# Side-chain substitutions in a minibinder against ribosome-binding factor A

The target was ribosome-binding factor A from Bacillota, a protein that helps the small ribosomal subunit mature. Its binding site combined a helix near the C-terminus, neighbouring strands and loops, and part of an earlier helix.

Target sequence: MEFSRLARISEELKREISDIIRNELKDPRVPMMTSVTKVEITNDLKYAKVYVSVLGDEDTVKNAFDGLNSAAGFVRKEVGSRIRLRYTPQIIFVRDTSIEYGAHISKLLHDINTNKPEHEEQ

Starting binder, with 64 residues and three helices: DELEEASRVLRILTKEYRESGDFERFHGQADYLFKYFKNNPDVQKLIIDAAKRVYEEDERRANQ

Computed backbone of the complex, before any changes:
């Protein structure tokens, strides 16, 4: 029961926060290639860790998180208007490293190199 | 050639996005690829350019 409820709230938060960042947040520091990858809620529902991946160089990522962090209050307010929770959690943005895609990407790179006559392609 | 490798991977990832509609998965995969080629700025630019095209396509789907 608790796992099912937390999972559903986390799913709803991920969906709504993604939409808010994409369509409602007007901070130019946050680039269009910003993606929410996961939301983890504390068991007491007081905090939501929002994992964000930003595609770009070091300066782009730094600026994006400056923008996201400055907008945390706005995002929380928008979440409260969209999702019926007794208490809207405080929003914490965390940088995501995208480690979970490594197996798929490594397999694709391997398959491409194995199926390609390298000495003839030069 | 790392440019050709990245281009072929990105083509596959883009096809997967078009079949699933899952932009968040595409973005994460592109980000991993971007970091994989951390020592090759030309490949990194290629990845960014491809991701921009997919993002614009995803925006059009959302605004239909």
């Amino acid at each position: 029961m608790e796992f099912s409820r937390l999972a559903r709230i986390s799913e709803e938060l991920k969906r709504e926060i993604s939409d808010i960042i994409r369509n409602e947040l007007k901070d130019p520091r946050v680039p269009m290639m910003t993606s929410v990858t996961k939301v983890e809620i504390t068991n007491d529902l007081k905090y939501a860790k929002v994992y964000v991946s930003v595609l770009g160089d070091e300066d782009t990522v730094k600026n994006a998180f400056d923008g996201l962090n400055s907008a945390a209050g706005f995002v929380r307010k928008e979440v409260g208007s969209r999702i019926r929770l007794r208490y809207t959690p405080q929003i914490i943005f965390v940088r995501d490293t995208s480690i979970e895609y490594g197996a798929h990407i490594s397999k694709l790179l391997h398959d491409i190199n194995t199926n390609k006559p390298e000495h003839e392609e030069q | 050639d790392e440019l050709e490798e990245a281009s072929r991977v990105l083509r596959i990832l883009t096809k997967e996005y078009r079949e699933s509609g899952d932009f968040e998965r595409f973005h994460g995969q592109a980000d991993y690829l971007f970091k994989y080629f951390k020592n090759n700025p030309d490949v990194q630019k290629l990845i960014i350019d491809a991701a921009k095209r997919v993002y614009e396509e995803d925006e059009r789907r959302a605004n239909q």

The binder's first helix lay along target I105, L108, L109 and I112. Its second reached from target Y101 to S53 and L55, and its third met target M33 and R22. All structures were computer models, and effects on binding were predicted from them rather than measured. Each round modified the best design so far, called the baseline.

1. The predicted outcome of E5D and A51G for engagement of the target was no real change, so neither was kept. Binder E5 had packed against target L109 and hydrogen-bonded to N113, whereas the shorter aspartate only grazed I112 and N113. Position 51 remained at the fringe of target M33.

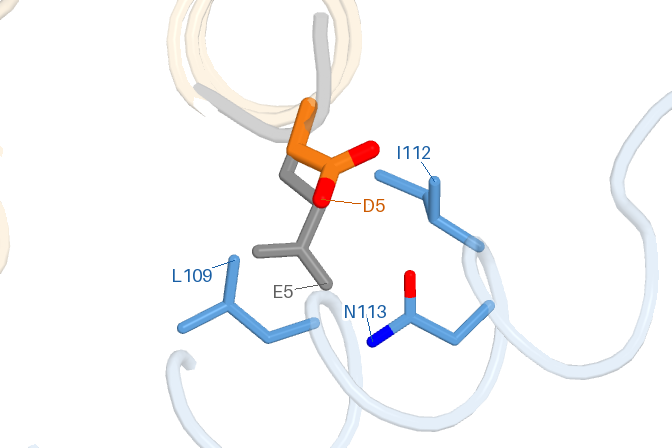
E5D is shown near target L109, I112 and N113, with the old side chain gray, the new one orange and target residues blue. Here and below, any dashes link polar atoms that lie close in one sampled model; only those that persist from model to model count as bonds in the text.

2. What E24T and E59D did, basically, was leave predicted binding about as it was. Threonine 24 traded glancing contacts for packing against target T37, and aspartate 59 preserved the salt bridge to target R22, suggesting that either acid could serve. The baseline stood.

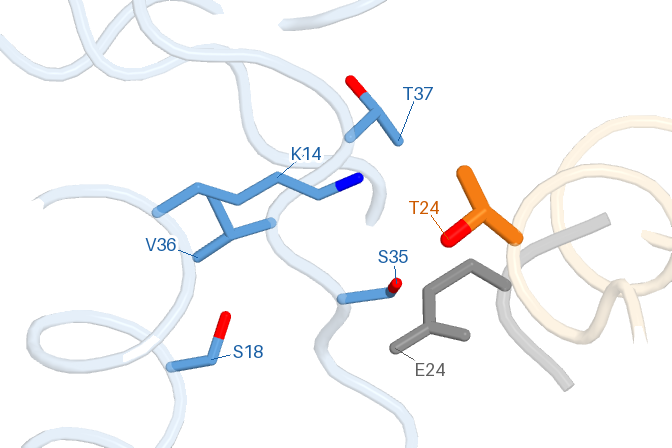
E24T is shown with target K14, S35, V36 and T37.

3. Given H27R and F37Y, the variant was expected to fall short of the baseline. Binder H27 had nestled against target M33 to S35 and S53 to L55, hydrogen-bonding to S53, while F37 only brushed target L109. The variant could not be placed reliably, so a poor fit for the long, charged arginine remained a guess.

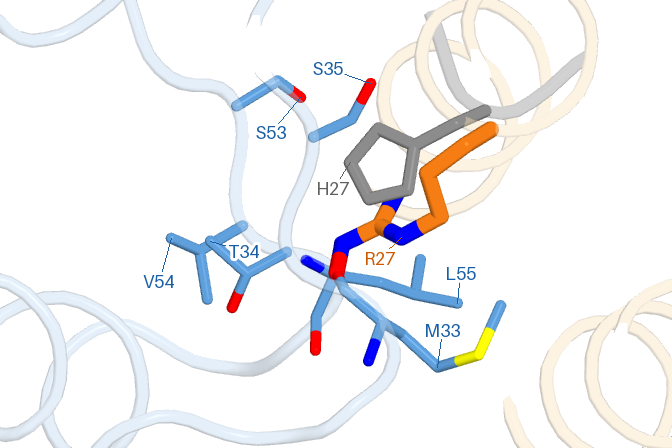
H27R is shown among target M33 to S35 and S53 to L55.

4. The binder was modified through R25S and A62R, and its predicted affinity rose. Position 25 hardly met the target before or after. Unlike alanine, R62 reached target R22, although this brought like charges together. Elsewhere, binder E16, F34 and Y55 gained packing against target H104, D57 and M33, respectively, which may have helped. Both substitutions were carried forward.

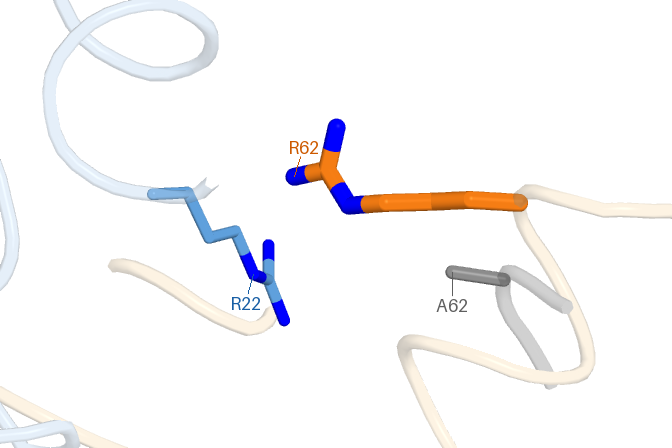
A62R is shown beside target R22.

5. The R8S and F23L variant's computed affinity rose far above the baseline, and both substitutions were kept. Position 8 still lay against target I112, and position 23 merely shifted from grazing target M33 to grazing R22. The benefit may have been indirect: binder H27 gained packing against target T34 and L55, and exchanged a hydrogen bond to the M33 backbone for one to the S53 backbone.

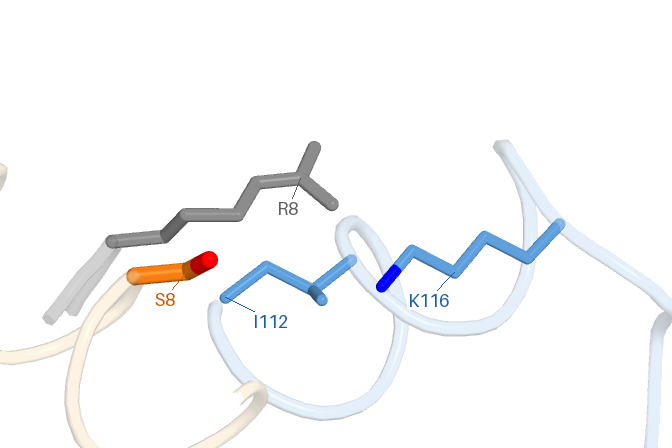
R8S is shown with target I112 and K116.

6. With S25F and F34H in place, the binder was predicted to underperform the baseline. F25 gained packing against target Y101 and H104, but position 34, which had covered target L55, G56 and D57, retained only L55. The more polar histidine may have suited that loop less well.

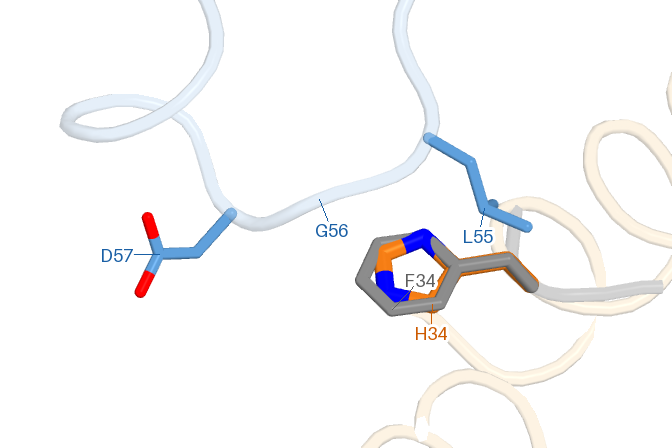
F34H is shown against target L55, G56 and D57.

7. The modelled outcome of E5Y and S8F was a large loss in binding. Y5 kept a hydrogen bond to target N113 and added one to K116, and both new rings met target I112. However, binder V9 lost target L109 and I112, suggesting that the bulky rings disturbed the fit between the helices.

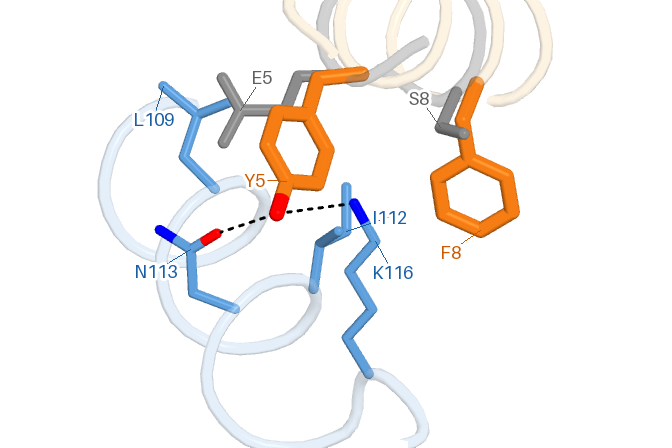
E5Y and S8F are shown with target L109, I112, N113 and K116.

8. What L13F and A51L did was sharply reduce predicted binding. Binder L13 had rested on target I105, and A51 on target M33. Larger side chains may have crowded these spots, but there was no trustworthy model of the complex to check.

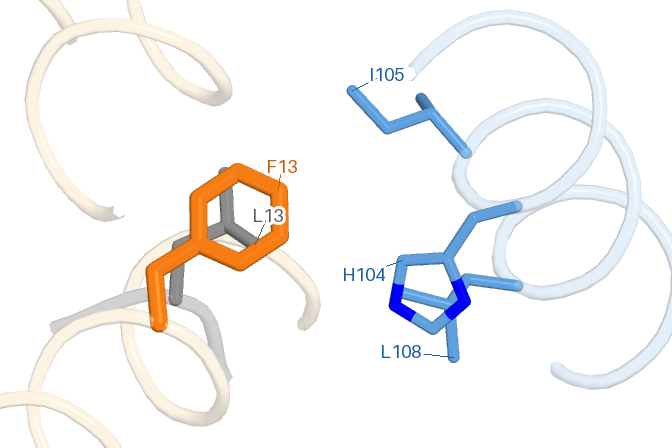
L13F is shown near target H104, I105 and L108.

9. Given F34L and I48V, the variant was expected to fall far short of the baseline. L34 held target L55 but lost G56 and D57, while V48 gave up isoleucine's packing against target M33 and L55. Both replacements were hydrophobic but smaller, so this patch seemed to need enough volume as well as nonpolar character.

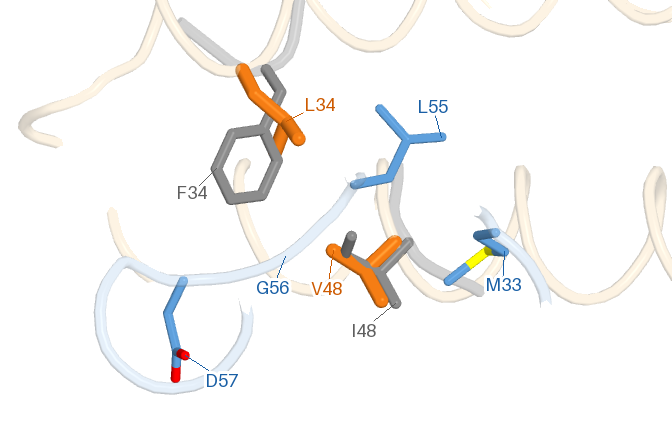
F34L and I48V are shown with target M33, L55, G56 and D57.

10. The binder was altered through Y55V and R62D, and its predicted affinity fell steeply. Y55 had covered target M32 and M33, and R62 had met target R22 and hydrogen-bonded to N23. No dependable placement emerged, though losing an aromatic ring against two methionines was a plausible cost.

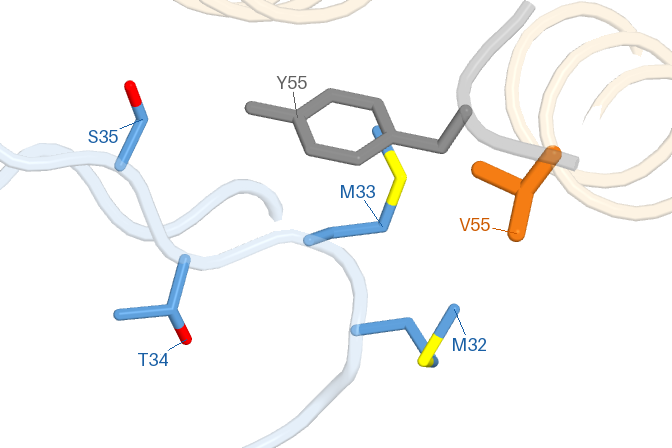
Y55V is shown beside target M32 to S35.

11. The I12V and R62A variant's predicted affinity stayed roughly level with the baseline, which was retained. Valine preserved isoleucine's contact with target L108, while alanine gave up target R22 and N23. Binder R62 therefore appeared dispensable, despite having arrived in a favorable pair.

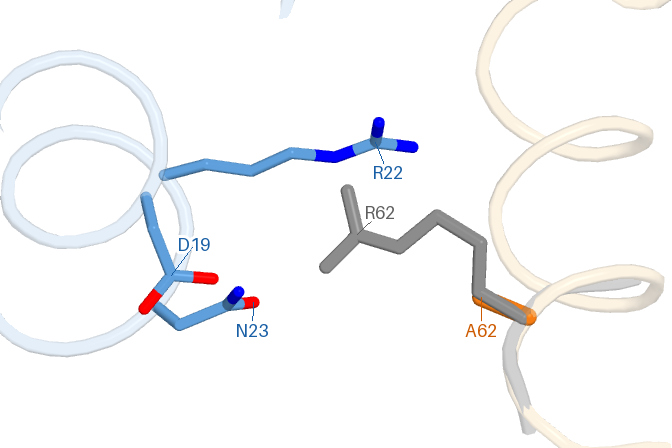
R62A is shown with target D19, R22 and N23.

12. With I48K and D58I in place, the binder was predicted to underperform the baseline badly. K48 kept target L55 but lost M33, bringing a charge to a nonpolar patch. I58 lost aspartate's packing and salt bridge with target R22. Either change could have been responsible.

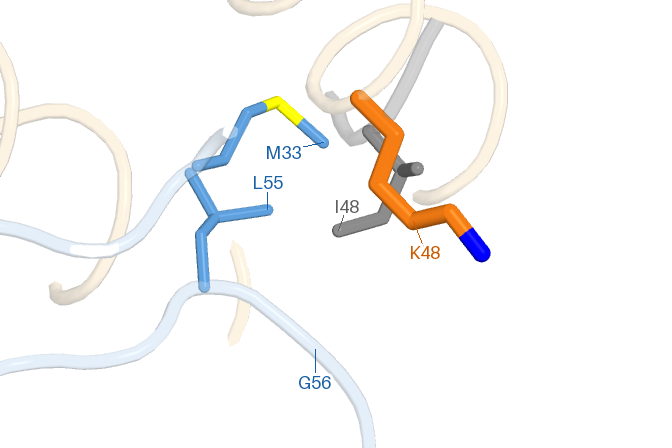
I48K is shown near target M33, L55 and G56.

13. The computed outcome of D31M and Y55I was a large loss in binding. Binder D31 had hydrogen-bonded to target S53 and touched L55, while Y55 had lain across target M32 and M33. The variant's position was uncertain, but the result echoed round 10, where a branched aliphatic residue also replaced this tyrosine.

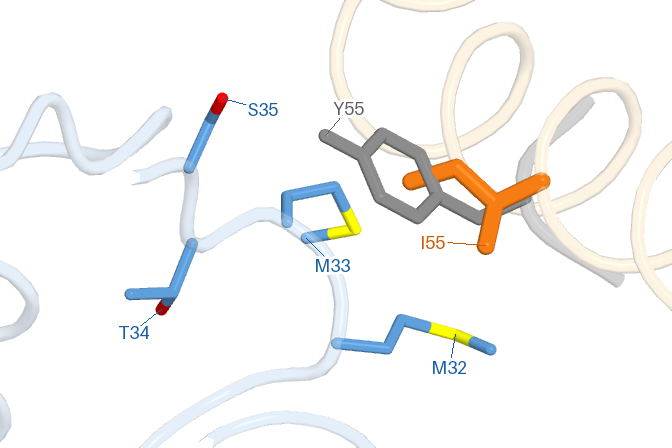
Y55I is shown beside target M32 to S35.

14. What S8R and D31V did was boost predicted binding, and both entered the baseline. The restored R8 contacted target I112, as serine had. V31 gave up the hydrogen bond to target S53 but stayed against L55. A nonpolar neighbour plausibly suited that leucine better than a carboxylate, although neither substitution was tested alone.

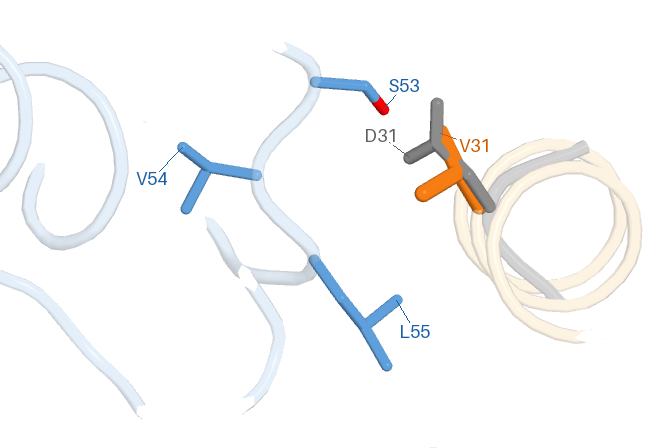
D31V is shown with target S53, V54 and L55.

15. Given F34V and F37M, the variant was expected to bind far less well than the baseline. V34 reached target L55 but no longer G56 or D57, and M37 lost a faint contact with target L109. Like histidine and leucine before it, valine seemed unable to replace phenylalanine's broad ring over the loop.

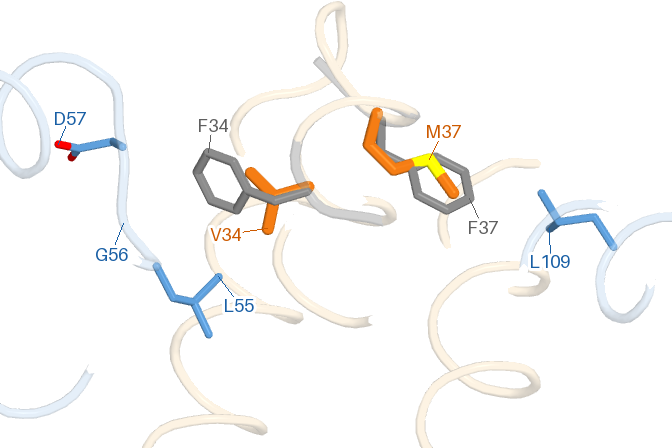
F34V and F37M are shown with target L55, G56, D57 and L109.

16. The binder was modified through R8E and L23D, and its computed affinity dropped sharply. Position 8 still met target I112, and position 23 still grazed target R22, so their contacts did not explain the drop. Binder Y55 lost its backbone hydrogen bond to target R22, and new salt bridges elsewhere apparently did not compensate.

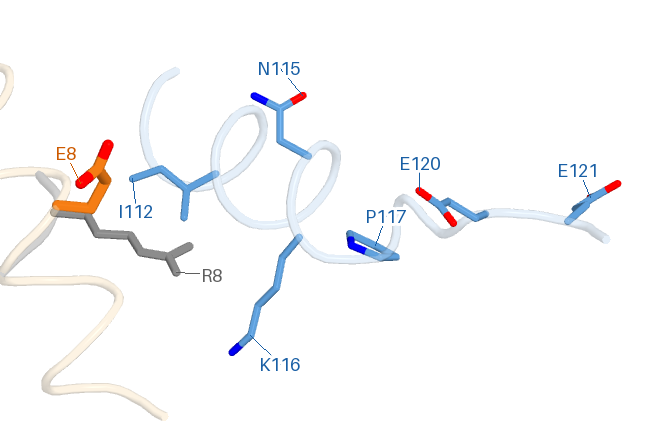
R8E is shown near target I112, K116, E120 and E121.

17. The E4Q and Q29V variant's predicted affinity sank below the baseline. Position 4 made no lasting contact in either form. V29 exchanged glutamine's packing against target Y101 and hydrogen bond to H104 for contact with I105. Binder V9 and I12 also lost target L108, and L13 lost target I105, suggesting that the first helix sat less well.

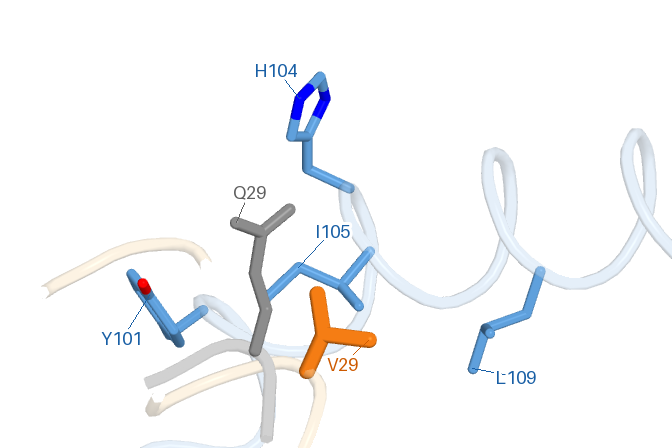
Q29V is shown with target Y101, H104 and I105.

18. With R8Y and L23D in place, the binder greatly underperformed the baseline in predicted binding. Y8 kept target I112 and D23 remained marginal to target R22, but binder Y32 and Y55 lost target Y101 and M33, respectively. L23D had now featured in two large losses, perhaps because aspartate supports a helix poorly, though it was never isolated.

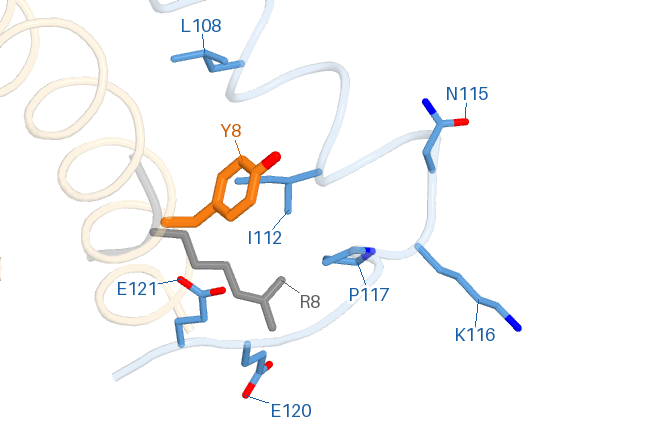
R8Y is shown near target L108, I112, N115 and K116.

19. The predicted outcome of Q29N and Y55M was a large loss in binding. The shorter N29 met target Y101 and I105 but lost the hydrogen bond to H104. M55 still covered target M32 and M33, without the backbone hydrogen bond to R22. Binder H27 also lost its hydrogen bonds to target S53, so weakened polar anchoring was a possible cause.

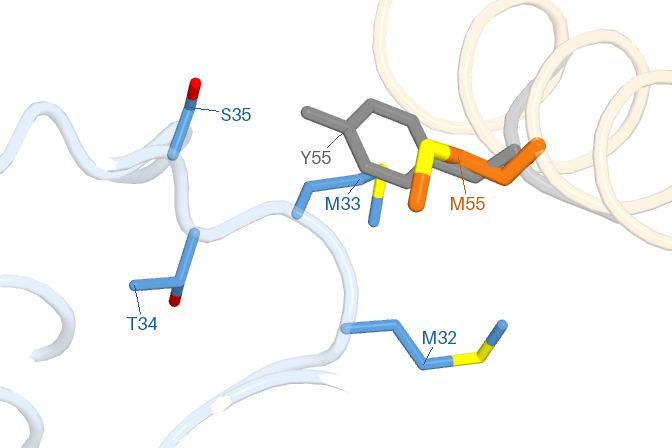
Y55M is shown beside target M32 to S35.

The best design came from round 14. It differed from the start by F23L, R25S, D31V and A62R, and was predicted to bind far better, with a confidently modelled interface.

Final sequence: DELEEASRVLRILTKEYRESGDLESFHGQAVYLFKYFKNNPDVQKLIIDAAKRVYEEDERRRNQ

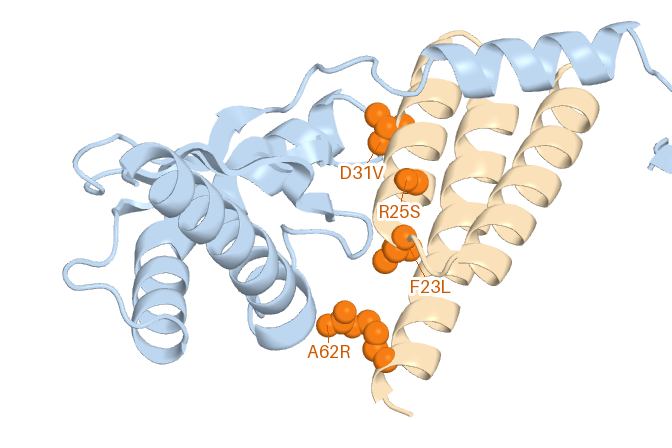
The final complex is shown with the target pale blue, the binder pale orange and side chains that differ from the start as orange spheres.

Because substitutions came in pairs, preferences at single positions remained inferences. The predictions favored hydrophobic cover over target M32, M33 and the L55 loop, supplied by binder F34, I48 and Y55, with compact V31 and A51 alongside. Against the target's late helix, they favored aliphatic binder residues at 9, 12 and 13, accompanied by Y32 and Y36, which were never varied. The favored polar anchors were binder H27 to target S53, binder Q29 to target H104, and binder D58 to target R22.

The predictions disfavored variants that replaced the rings at binder positions 34 or 55, shrank or charged 48, enlarged 13 and 51 together, put rings at both 5 and 8, or placed aspartate at 23. Changes at 24, 59 and 62 could be tolerated, but added contacts at the edge did not appear to make up for a disturbed centre.